The target is a UPAR/Ly6 domain-containing protein from the rotifer Brachionus calyciflorus, possibly a single domain of it.

Target sequence: MLSLKISIIILSICVFKSWSLPCYTCTDCNNLTTTVPTNVTVIDCLGPDAQCSTNVFKVGSTDFVTKSCTNFCSPSFYQFPNMNAVFVSTCCQQPLCNE

Starting binder, a 94-residue minibinder: GPEEFLRRFYEILLRFRNREDFEEAKRLFEEFSEEGLASEEEVDLILEIILEQLIMSYRGRREGNEEIIRLLAELRQFILQRRQERRRRQRQAA

Predicted starting complex, target first:
């Protein structure tokens, strides 16, 4: 009886820990510097499939960079030659890996 | 042109929060569609990719995003519907 209660507590702790991944988040990161990135925060992403994500949309001379948490990522690389545009989505599963 | 449209449209999507933003994106798309630009197929693909990725990003978050997801899905359907209507007209005119 006592070992079952202890086992339940240990199982809960292990499951909770495996569902937390710290990731950088920001809406517009294209002006980041090595000193102080504007509007970049760190969020603990919850879930068994948590990943850190970076999306880059280049159109003409403008770059849009977004970093986020997600439980679903489809890594992609699209080039749009007639529009002079590129879309890139990348994902990773290590703490703070989407720098 | 289509480059400027994509820039303005993506800026709205990055800060997308409510129905006012949905209506602004819709107006911008209608304005672009009336211009009849040569790169419309490539723009269609870009918008599909961008909207799909953004919707999946919000679905990957835990909570507080259901209205935003619904509005983005509505915007995607509106764009698809308008493009299907345009393609149908172009086929009939040919």
């Amino acid at each position: 009886m006592l070992s079952l209660k202890i086992s339940i507590i240990i199982l809960s702790i292990c499951v909770f820990k495996s569902w937390s991944l710290p990731c950088y988040t920001c809406t517009d990161c294209n002006n980041l510097t090595t000193t102080v990135p504007t509007n970049v925060t760190v969020i603990d992403c919850l879930g068994p499939d948590a990943q850190c994500s970076t999306n880059v949309f280049k159109v003409g001379s403008t770059d849009f960079v977004t970093k986020s948490c997600t439980n679903f990522c489809s890594p992609s690389f699209y080039q749009f030659p007639n529009m002079n545009a590129v879309f890139v989505s990348t994902c990773c599963q290590q703490p703070l890996c989407n720098e | 042109g289509p480059e400027e449209f994509l820039r303005r449209f993506y800026e709205i999507l990055l800060r997308f929060r409510n129905r006012e933003d949905f209506e602004e994106a819709k107006r911008l798309f209608e304005e672009f569609s009336e211009e009849g630009l040569a790169s419309e197929e490539e723009v269609d693909l870009i918008l599909e990719i961008i909207l799909e990725q953004l919707i999946m990003s919000y679905r990957g978050r835990r909570e507080g995003n259901e209205e935003i997801i619904r509005l983005l899905a509505e915007l995607r359907q509106f764009i698809l519907q308008r493009r299907q209507e345009r393609r149908r007209r172009q086929r009939q005119a040919a």

The site on the target is mostly strands, which present Phe57, Val59, Phe64, Phe80 and Phe87. It also includes a short helix carrying Asn82 and Met83 and a loop carrying Thr27 and Asp28. The binder meets it mainly with helices 1 and 3. All structures and binding effects described here are computed predictions, not measurements.

Each variant is made from, and compared with, the current lead, initially the starting binder. Substituted residues always belong to the binder.

## Variant 1: position 10

In this model, histidine in place of Tyr10 appears to leave the binder worse at binding. The tyrosine, in helix 1, lies against target Phe57 and Phe64. Histidine keeps Phe64 and hydrogen-bonds to target Asp28, but loses Phe57 as the binder shifts. A smaller, more polar ring probably covers this hydrophobic patch less well.

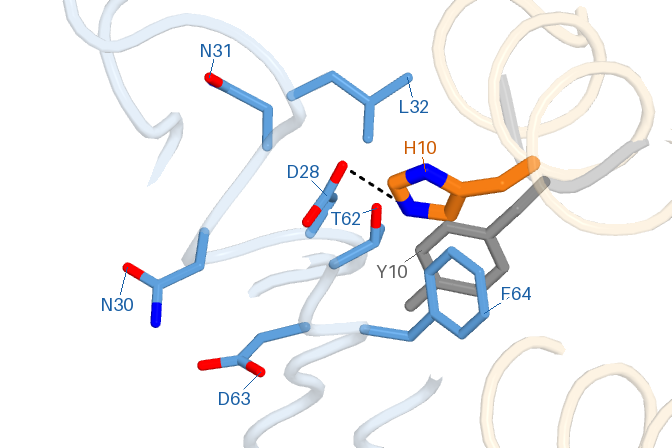
Histidine (orange) in place of Tyr10 (gray, old binder overlaid on the new pose), with target residues in blue, including Asp28 and Phe64. Each close-up shows one of several predicted models, with close polar atoms joined by dashes; the discussion ignores those that don't recur across predictions.

## Variant 2: positions 42 and 46

With lysine in place of Glu42 and valine in place of Ile46, both in helix 3, predicted binding is inferior to the current lead's. Glu42 rests on target Phe80, Asn82 and Met83 and hydrogen-bonds to Asn82, whereas lysine finds no stable partner. The shorter valine keeps target Phe80 but loses Phe57 and Met83. Either loss could be responsible.

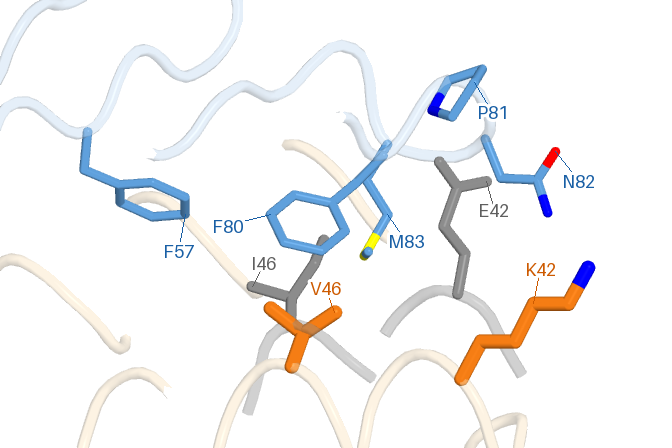
Lysine in place of Glu42 and valine in place of Ile46, with target Phe57, Phe80, Asn82 and Met83.

## Variant 3: position 11

The computed consequence of alanine in place of Glu11 is preserved binding. This helix 1 glutamate leans on target Phe64, which alanine only grazes, so that contact seems dispensable.

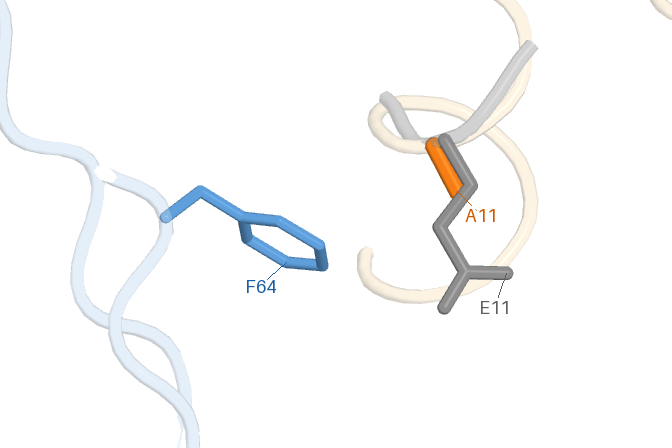
Alanine in place of Glu11, with target Phe64.

## Variant 4: positions 10 and 57

Introducing tryptophan in place of both Tyr10 and Ser57 is expected to lower binding. Trp10 contacts target Phe64 and Thr66 but gives up Phe57. In helix 3, where serine hardly reaches the target, Trp57 meets target Thr27 and hydrogen-bonds to Ser68. However, binder Leu6 loses target Met83 and binder Leu14 loses target Phe64, suggesting that the added bulk disturbs neighbouring packing.

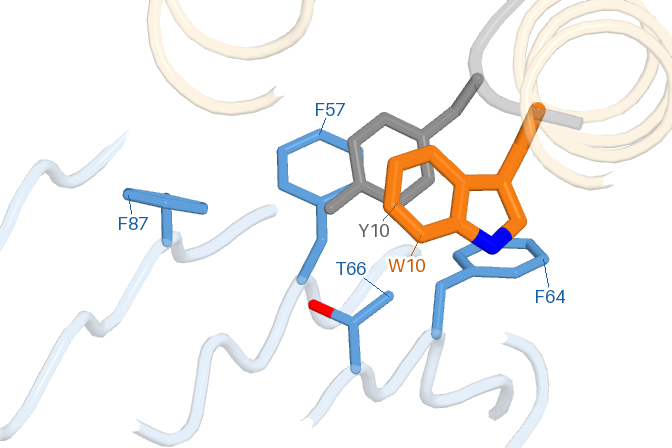
Tryptophan in place of Tyr10, with target Phe57, Phe64, Thr66 and Phe87.

## Variant 5: position 42

Aspartate in place of Glu42 is predicted to be binding-neutral. The shorter acid keeps target Met83 but loses Phe80 and the hydrogen bond to Asn82, so that bond appears inessential here.

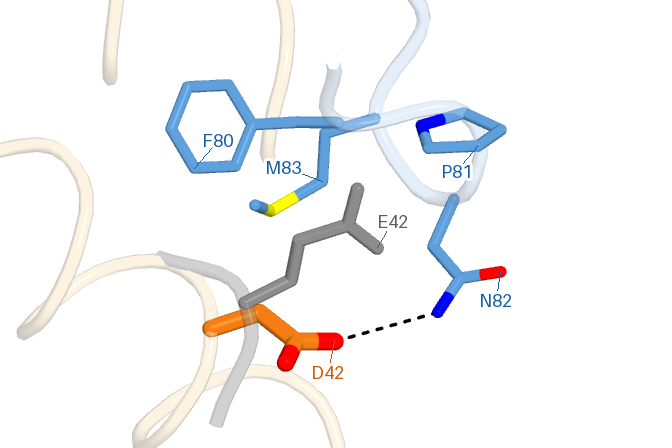
Aspartate in place of Glu42, with target Phe80, Asn82 and Met83.

## Variant 6: position 11

With tyrosine in place of Glu11, the modelled complex forms about as readily. The ring leaves target Phe64 and only brushes Asp28, again suggesting that this position contributes little.

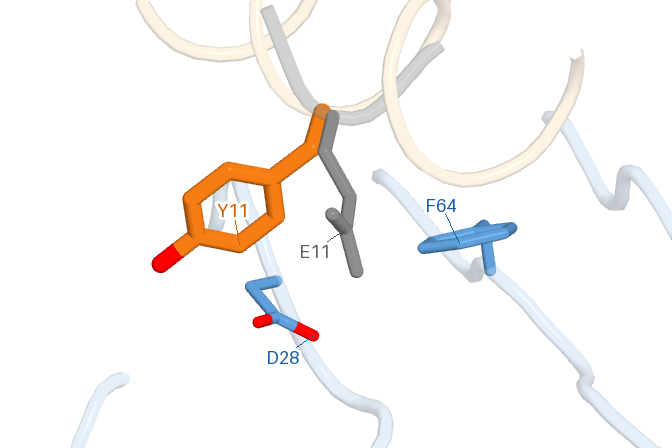
Tyrosine in place of Glu11, with target Asp28 and Phe64.

## Variant 7: position 11

In this model, aspartate in place of Glu11 appears to make binding worse. It has no steady target contact, but losing Phe64 hardly explains the result, since alanine and tyrosine are tolerated. Aspartate's low helix propensity is one possible cause.

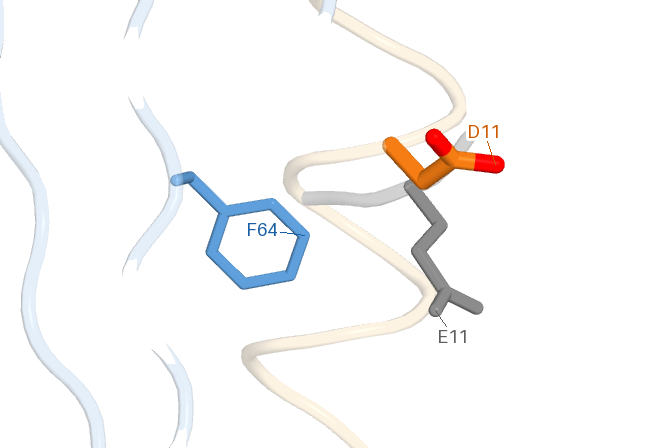
Aspartate in place of Glu11, with target Phe64.

## Variant 8: position 10

The variant with methionine in place of Tyr10 is set against the current lead, and its predicted binding is superior. Unlike histidine and tryptophan, methionine retains both target Phe57 and Phe64. The binder shifts, and its Glu3 leaves target Val59 and Gly60 to hydrogen-bond with Asn84. A flexible nonpolar chain may fit against the two rings more easily than tyrosine does. This variant becomes the current lead.

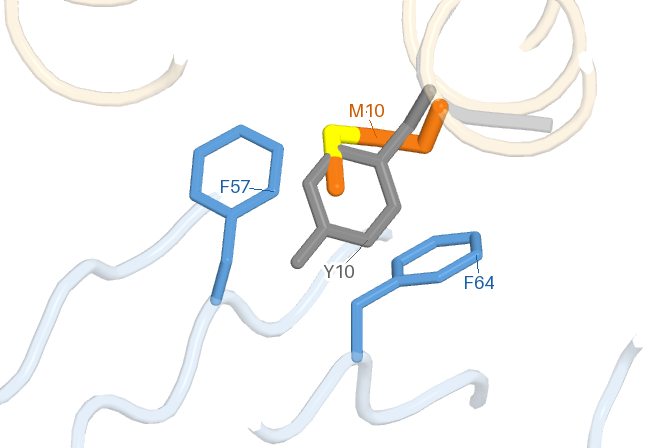
Methionine in place of Tyr10, with the old binder overlaid on the new pose, beside target Phe57 and Phe64.

## Variant 9: positions 3 and 42

The computed consequence of glutamine in place of Glu3 and isoleucine in place of Glu42 is greatly weakened binding. In the current lead, these acids hydrogen-bond to target Asn84 and Asn82, respectively. The variant cannot be placed reliably on the target, so its contacts are unknown and neither substitution can be singled out.

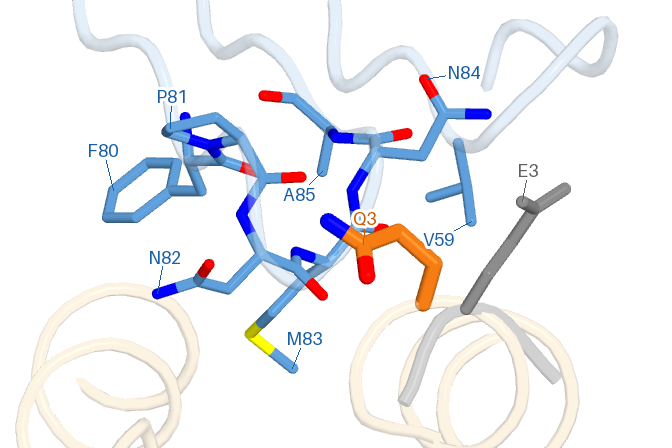
Glutamine in place of Glu3, overlaid on the earlier design's pose, with target Val59, Met83 and Asn84.

## Variant 10: positions 45 and 46

Introducing phenylalanine in place of Leu45 and threonine in place of Ile46 is expected to lower binding. Phe45 adds target Tyr78 to the leucine's contact with Phe80. Thr46 still touches target Phe57, Phe80 and Met83, but brings a hydroxyl into nonpolar surroundings, a plausible cost. Binder Gln53 also loses its hydrogen bond to target Asn55.

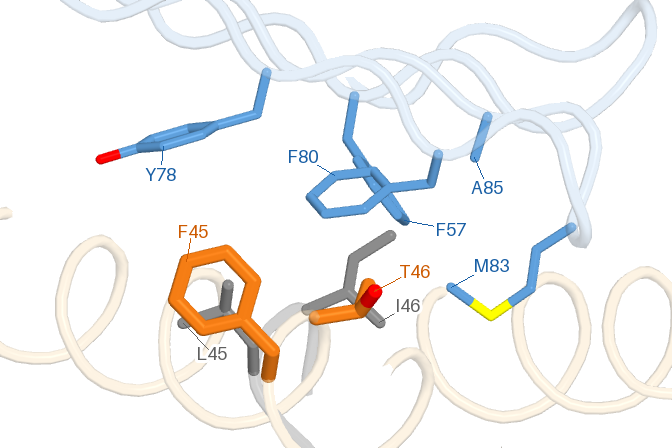
Phenylalanine in place of Leu45 and threonine in place of Ile46, with target Phe57, Tyr78, Phe80 and Met83.

## Variant 11: positions 3 and 58

Valine in place of Glu3, with methionine in place of Tyr58, is predicted to hinder binding severely. Valine, near the start of helix 1, trades the hydrogen bond with target Asn84 for contact with Val59. Methionine, in helix 3, loses the tyrosine's hold on target Thr27. The binder shifts and its Gln53 no longer bonds to target Asn55, so several losses may add up.

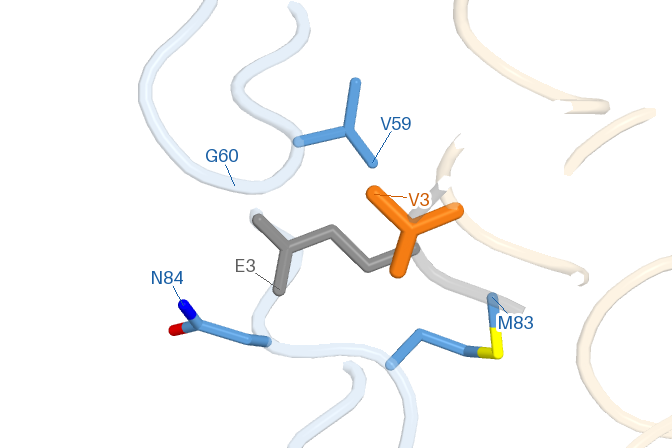
Valine in place of Glu3, with target Val59, Gly60, Met83 and Asn84.

## Variant 12: positions 6 and 49

With isoleucine in place of Leu6 and methionine in place of Ile49, the modelled complex forms far less readily. Ile6 keeps target Val59 but exchanges Met83 for Phe57, while Met49 retains target Tyr78 and Phe87. The hydrogen bonds from binder Glu3 and Glu42 to target Asn84 and Asn82 both disappear. Side-chain shape may therefore matter even where hydrophobicity is conserved.

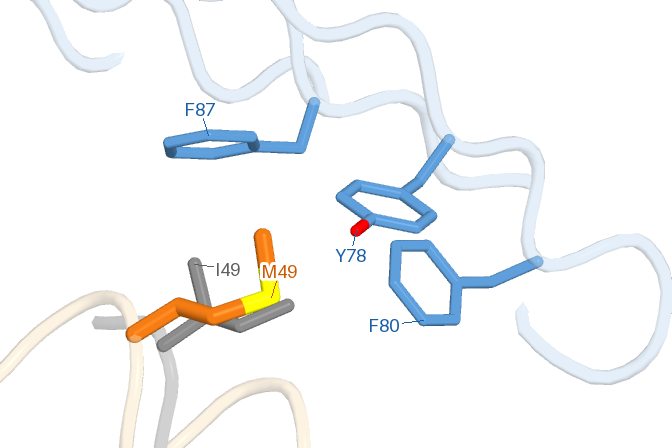
Methionine in place of Ile49, with target Tyr78, Phe80 and Phe87.

## Variant 13: positions 46 and 60

In this model, phenylalanine in place of Ile46, with alanine in place of Gly60, appears to leave the binder better at binding. Phe46 keeps target Phe57, Phe80 and Met83 and also reaches Val59 and Ala85, probably filling the hydrophobic pocket more completely. Ala60 only skims target Ile43 and Cys69, where glycine skims Ile43, but it may stiffen helix 3. Their contributions are not separated, and both are carried into the new current lead.

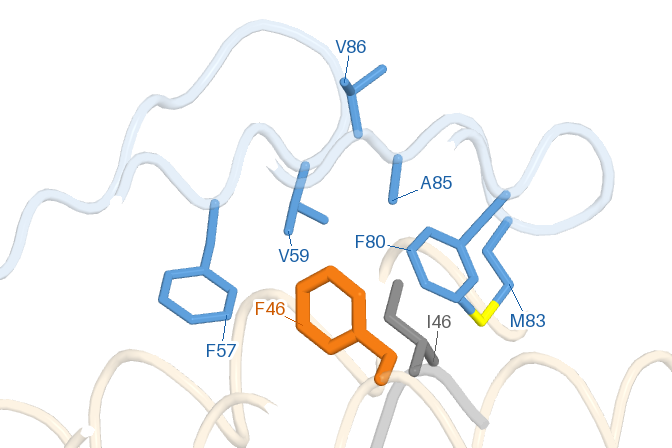
Phenylalanine in place of Ile46, with target Phe57, Val59, Phe80, Met83 and Ala85.

## Variant 14: positions 14 and 62

With valine in place of Leu14 and proline in place of Arg62, predicted binding is indistinguishable from the current lead's. Val14, in helix 1, keeps target Thr27, Asp28 and Phe64, and its backbone hydrogen-bonds to Thr27. In the binder's loop, proline rests on target Ile43, replacing the arginine's faint contact with Asp44 and Leu46. The new contacts bring no evident net gain.

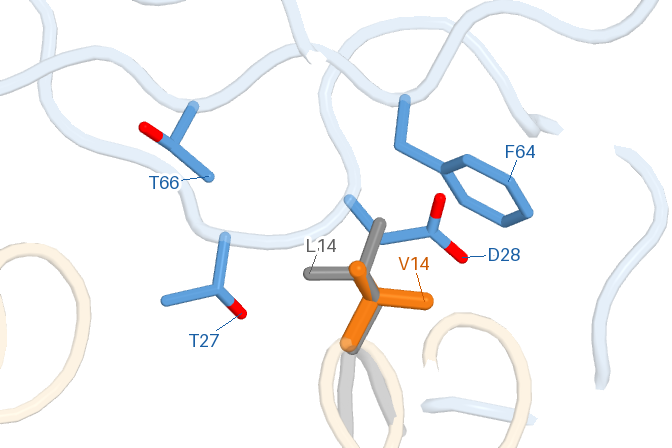
Valine in place of Leu14, with target Thr27, Asp28, Phe64 and Thr66.

## Variant 15: positions 57 and 61

The computed consequence of alanine in place of Ser57 and glutamine in place of Arg61 is preserved binding. Like serine, alanine only grazes target Thr27 and Ser68. Glutamine gives up the arginine's hydrogen bond to the backbone of target Asn39, so this end of helix 3 seems tolerant.

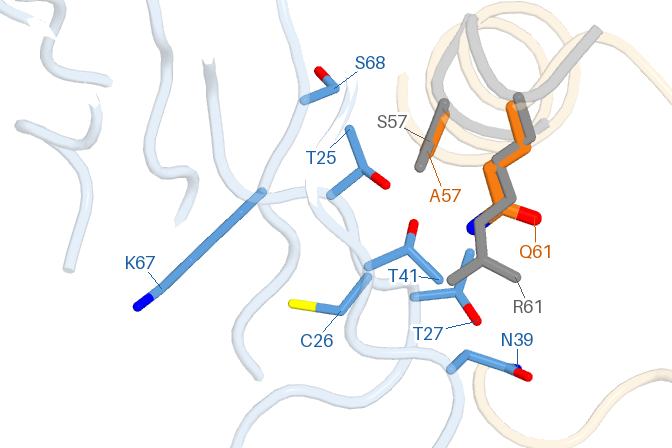
Alanine in place of Ser57 and glutamine in place of Arg61, with target Thr25, Cys26, Thr27, Asn39 and Ser68.

## Variant 16: positions 10 and 53

Introducing arginine in place of Met10 and leucine in place of Gln53 is expected to lower binding sharply. No dependable pose emerges. Arginine would put a charge against target Phe57 and Phe64, and leucine cannot make the glutamine's hydrogen bond to target Asn55. Either mismatch could be the cause.

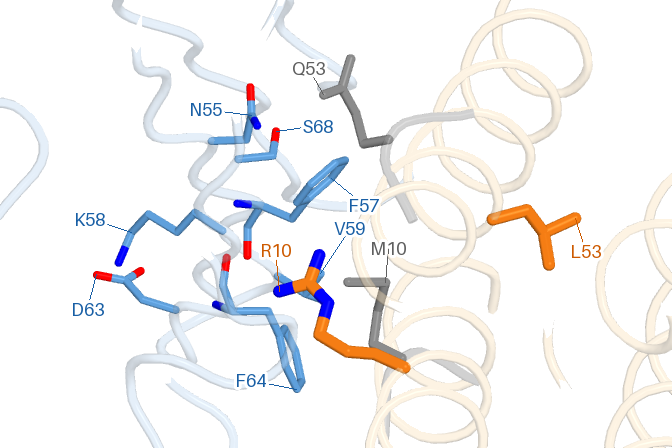
Arginine in place of Met10 and leucine in place of Gln53, overlaid on the earlier design's pose, with target Asn55, Phe57 and Phe64.

## Variant 17: positions 14 and 43

Valine in place of Leu14, with phenylalanine in place of Val43, is predicted to be binding-neutral. Val14 keeps target Asp28 and Phe64 and again bonds to Thr27 through its own backbone. Phe43, in helix 3, touches only target Met83, as valine does, so its extra bulk finds no new partner.

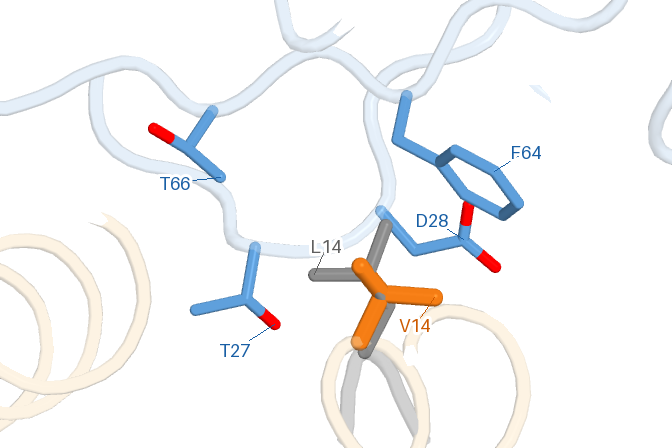
Valine in place of Leu14, with target Thr27, Asp28 and Phe64.

## Final design

The best design is variant 13, carrying methionine in place of Tyr10, phenylalanine in place of Ile46 and alanine in place of Gly60. Its interface is modelled with confidence, and its predicted binding is far better than the starting binder's.

Final sequence: GPEEFLRRFMEILLRFRNREDFEEAKRLFEEFSEEGLASEEEVDLFLEIILEQLIMSYRARREGNEEIIRLLAELRQFILQRRQERRRRQRQAA

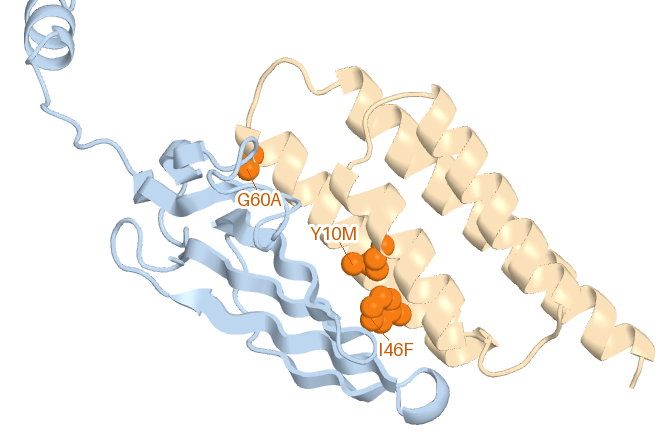
The final complex, with the target pale blue, the binder pale orange and side chains that differ from the start as orange spheres.

## What the target wants

The predictions favor close nonpolar packing around target Phe57. Binder position 10 does best with flexible methionine spanning target Phe57 and Phe64. Position 46 appears to suit a large aromatic residue reaching target Phe57, Val59, Phe80, Met83 and Ala85. Binder Leu6, Leu45, Ile49 and Ile50 complete this hydrophobic surface.

Around it, the predictions favor keeping binder Glu3 by target Asn84, an acid at binder position 42, binder Gln53 by target Asn55 and binder Tyr58 on target Thr27, although this evidence comes mostly from paired substitutions. Binder Arg15 forms a salt bridge with target Asp28 but is never varied. Binder positions 14, 43, 57, 61 and 62 accept some changes without predicted gain, as does position 11.

The predictions argue against histidine at binder position 10 and aspartate at 11. Less certainly, because they come in pairs with other changes, they also disfavor tryptophan or arginine at 10 and a smaller or polar side chain at 46.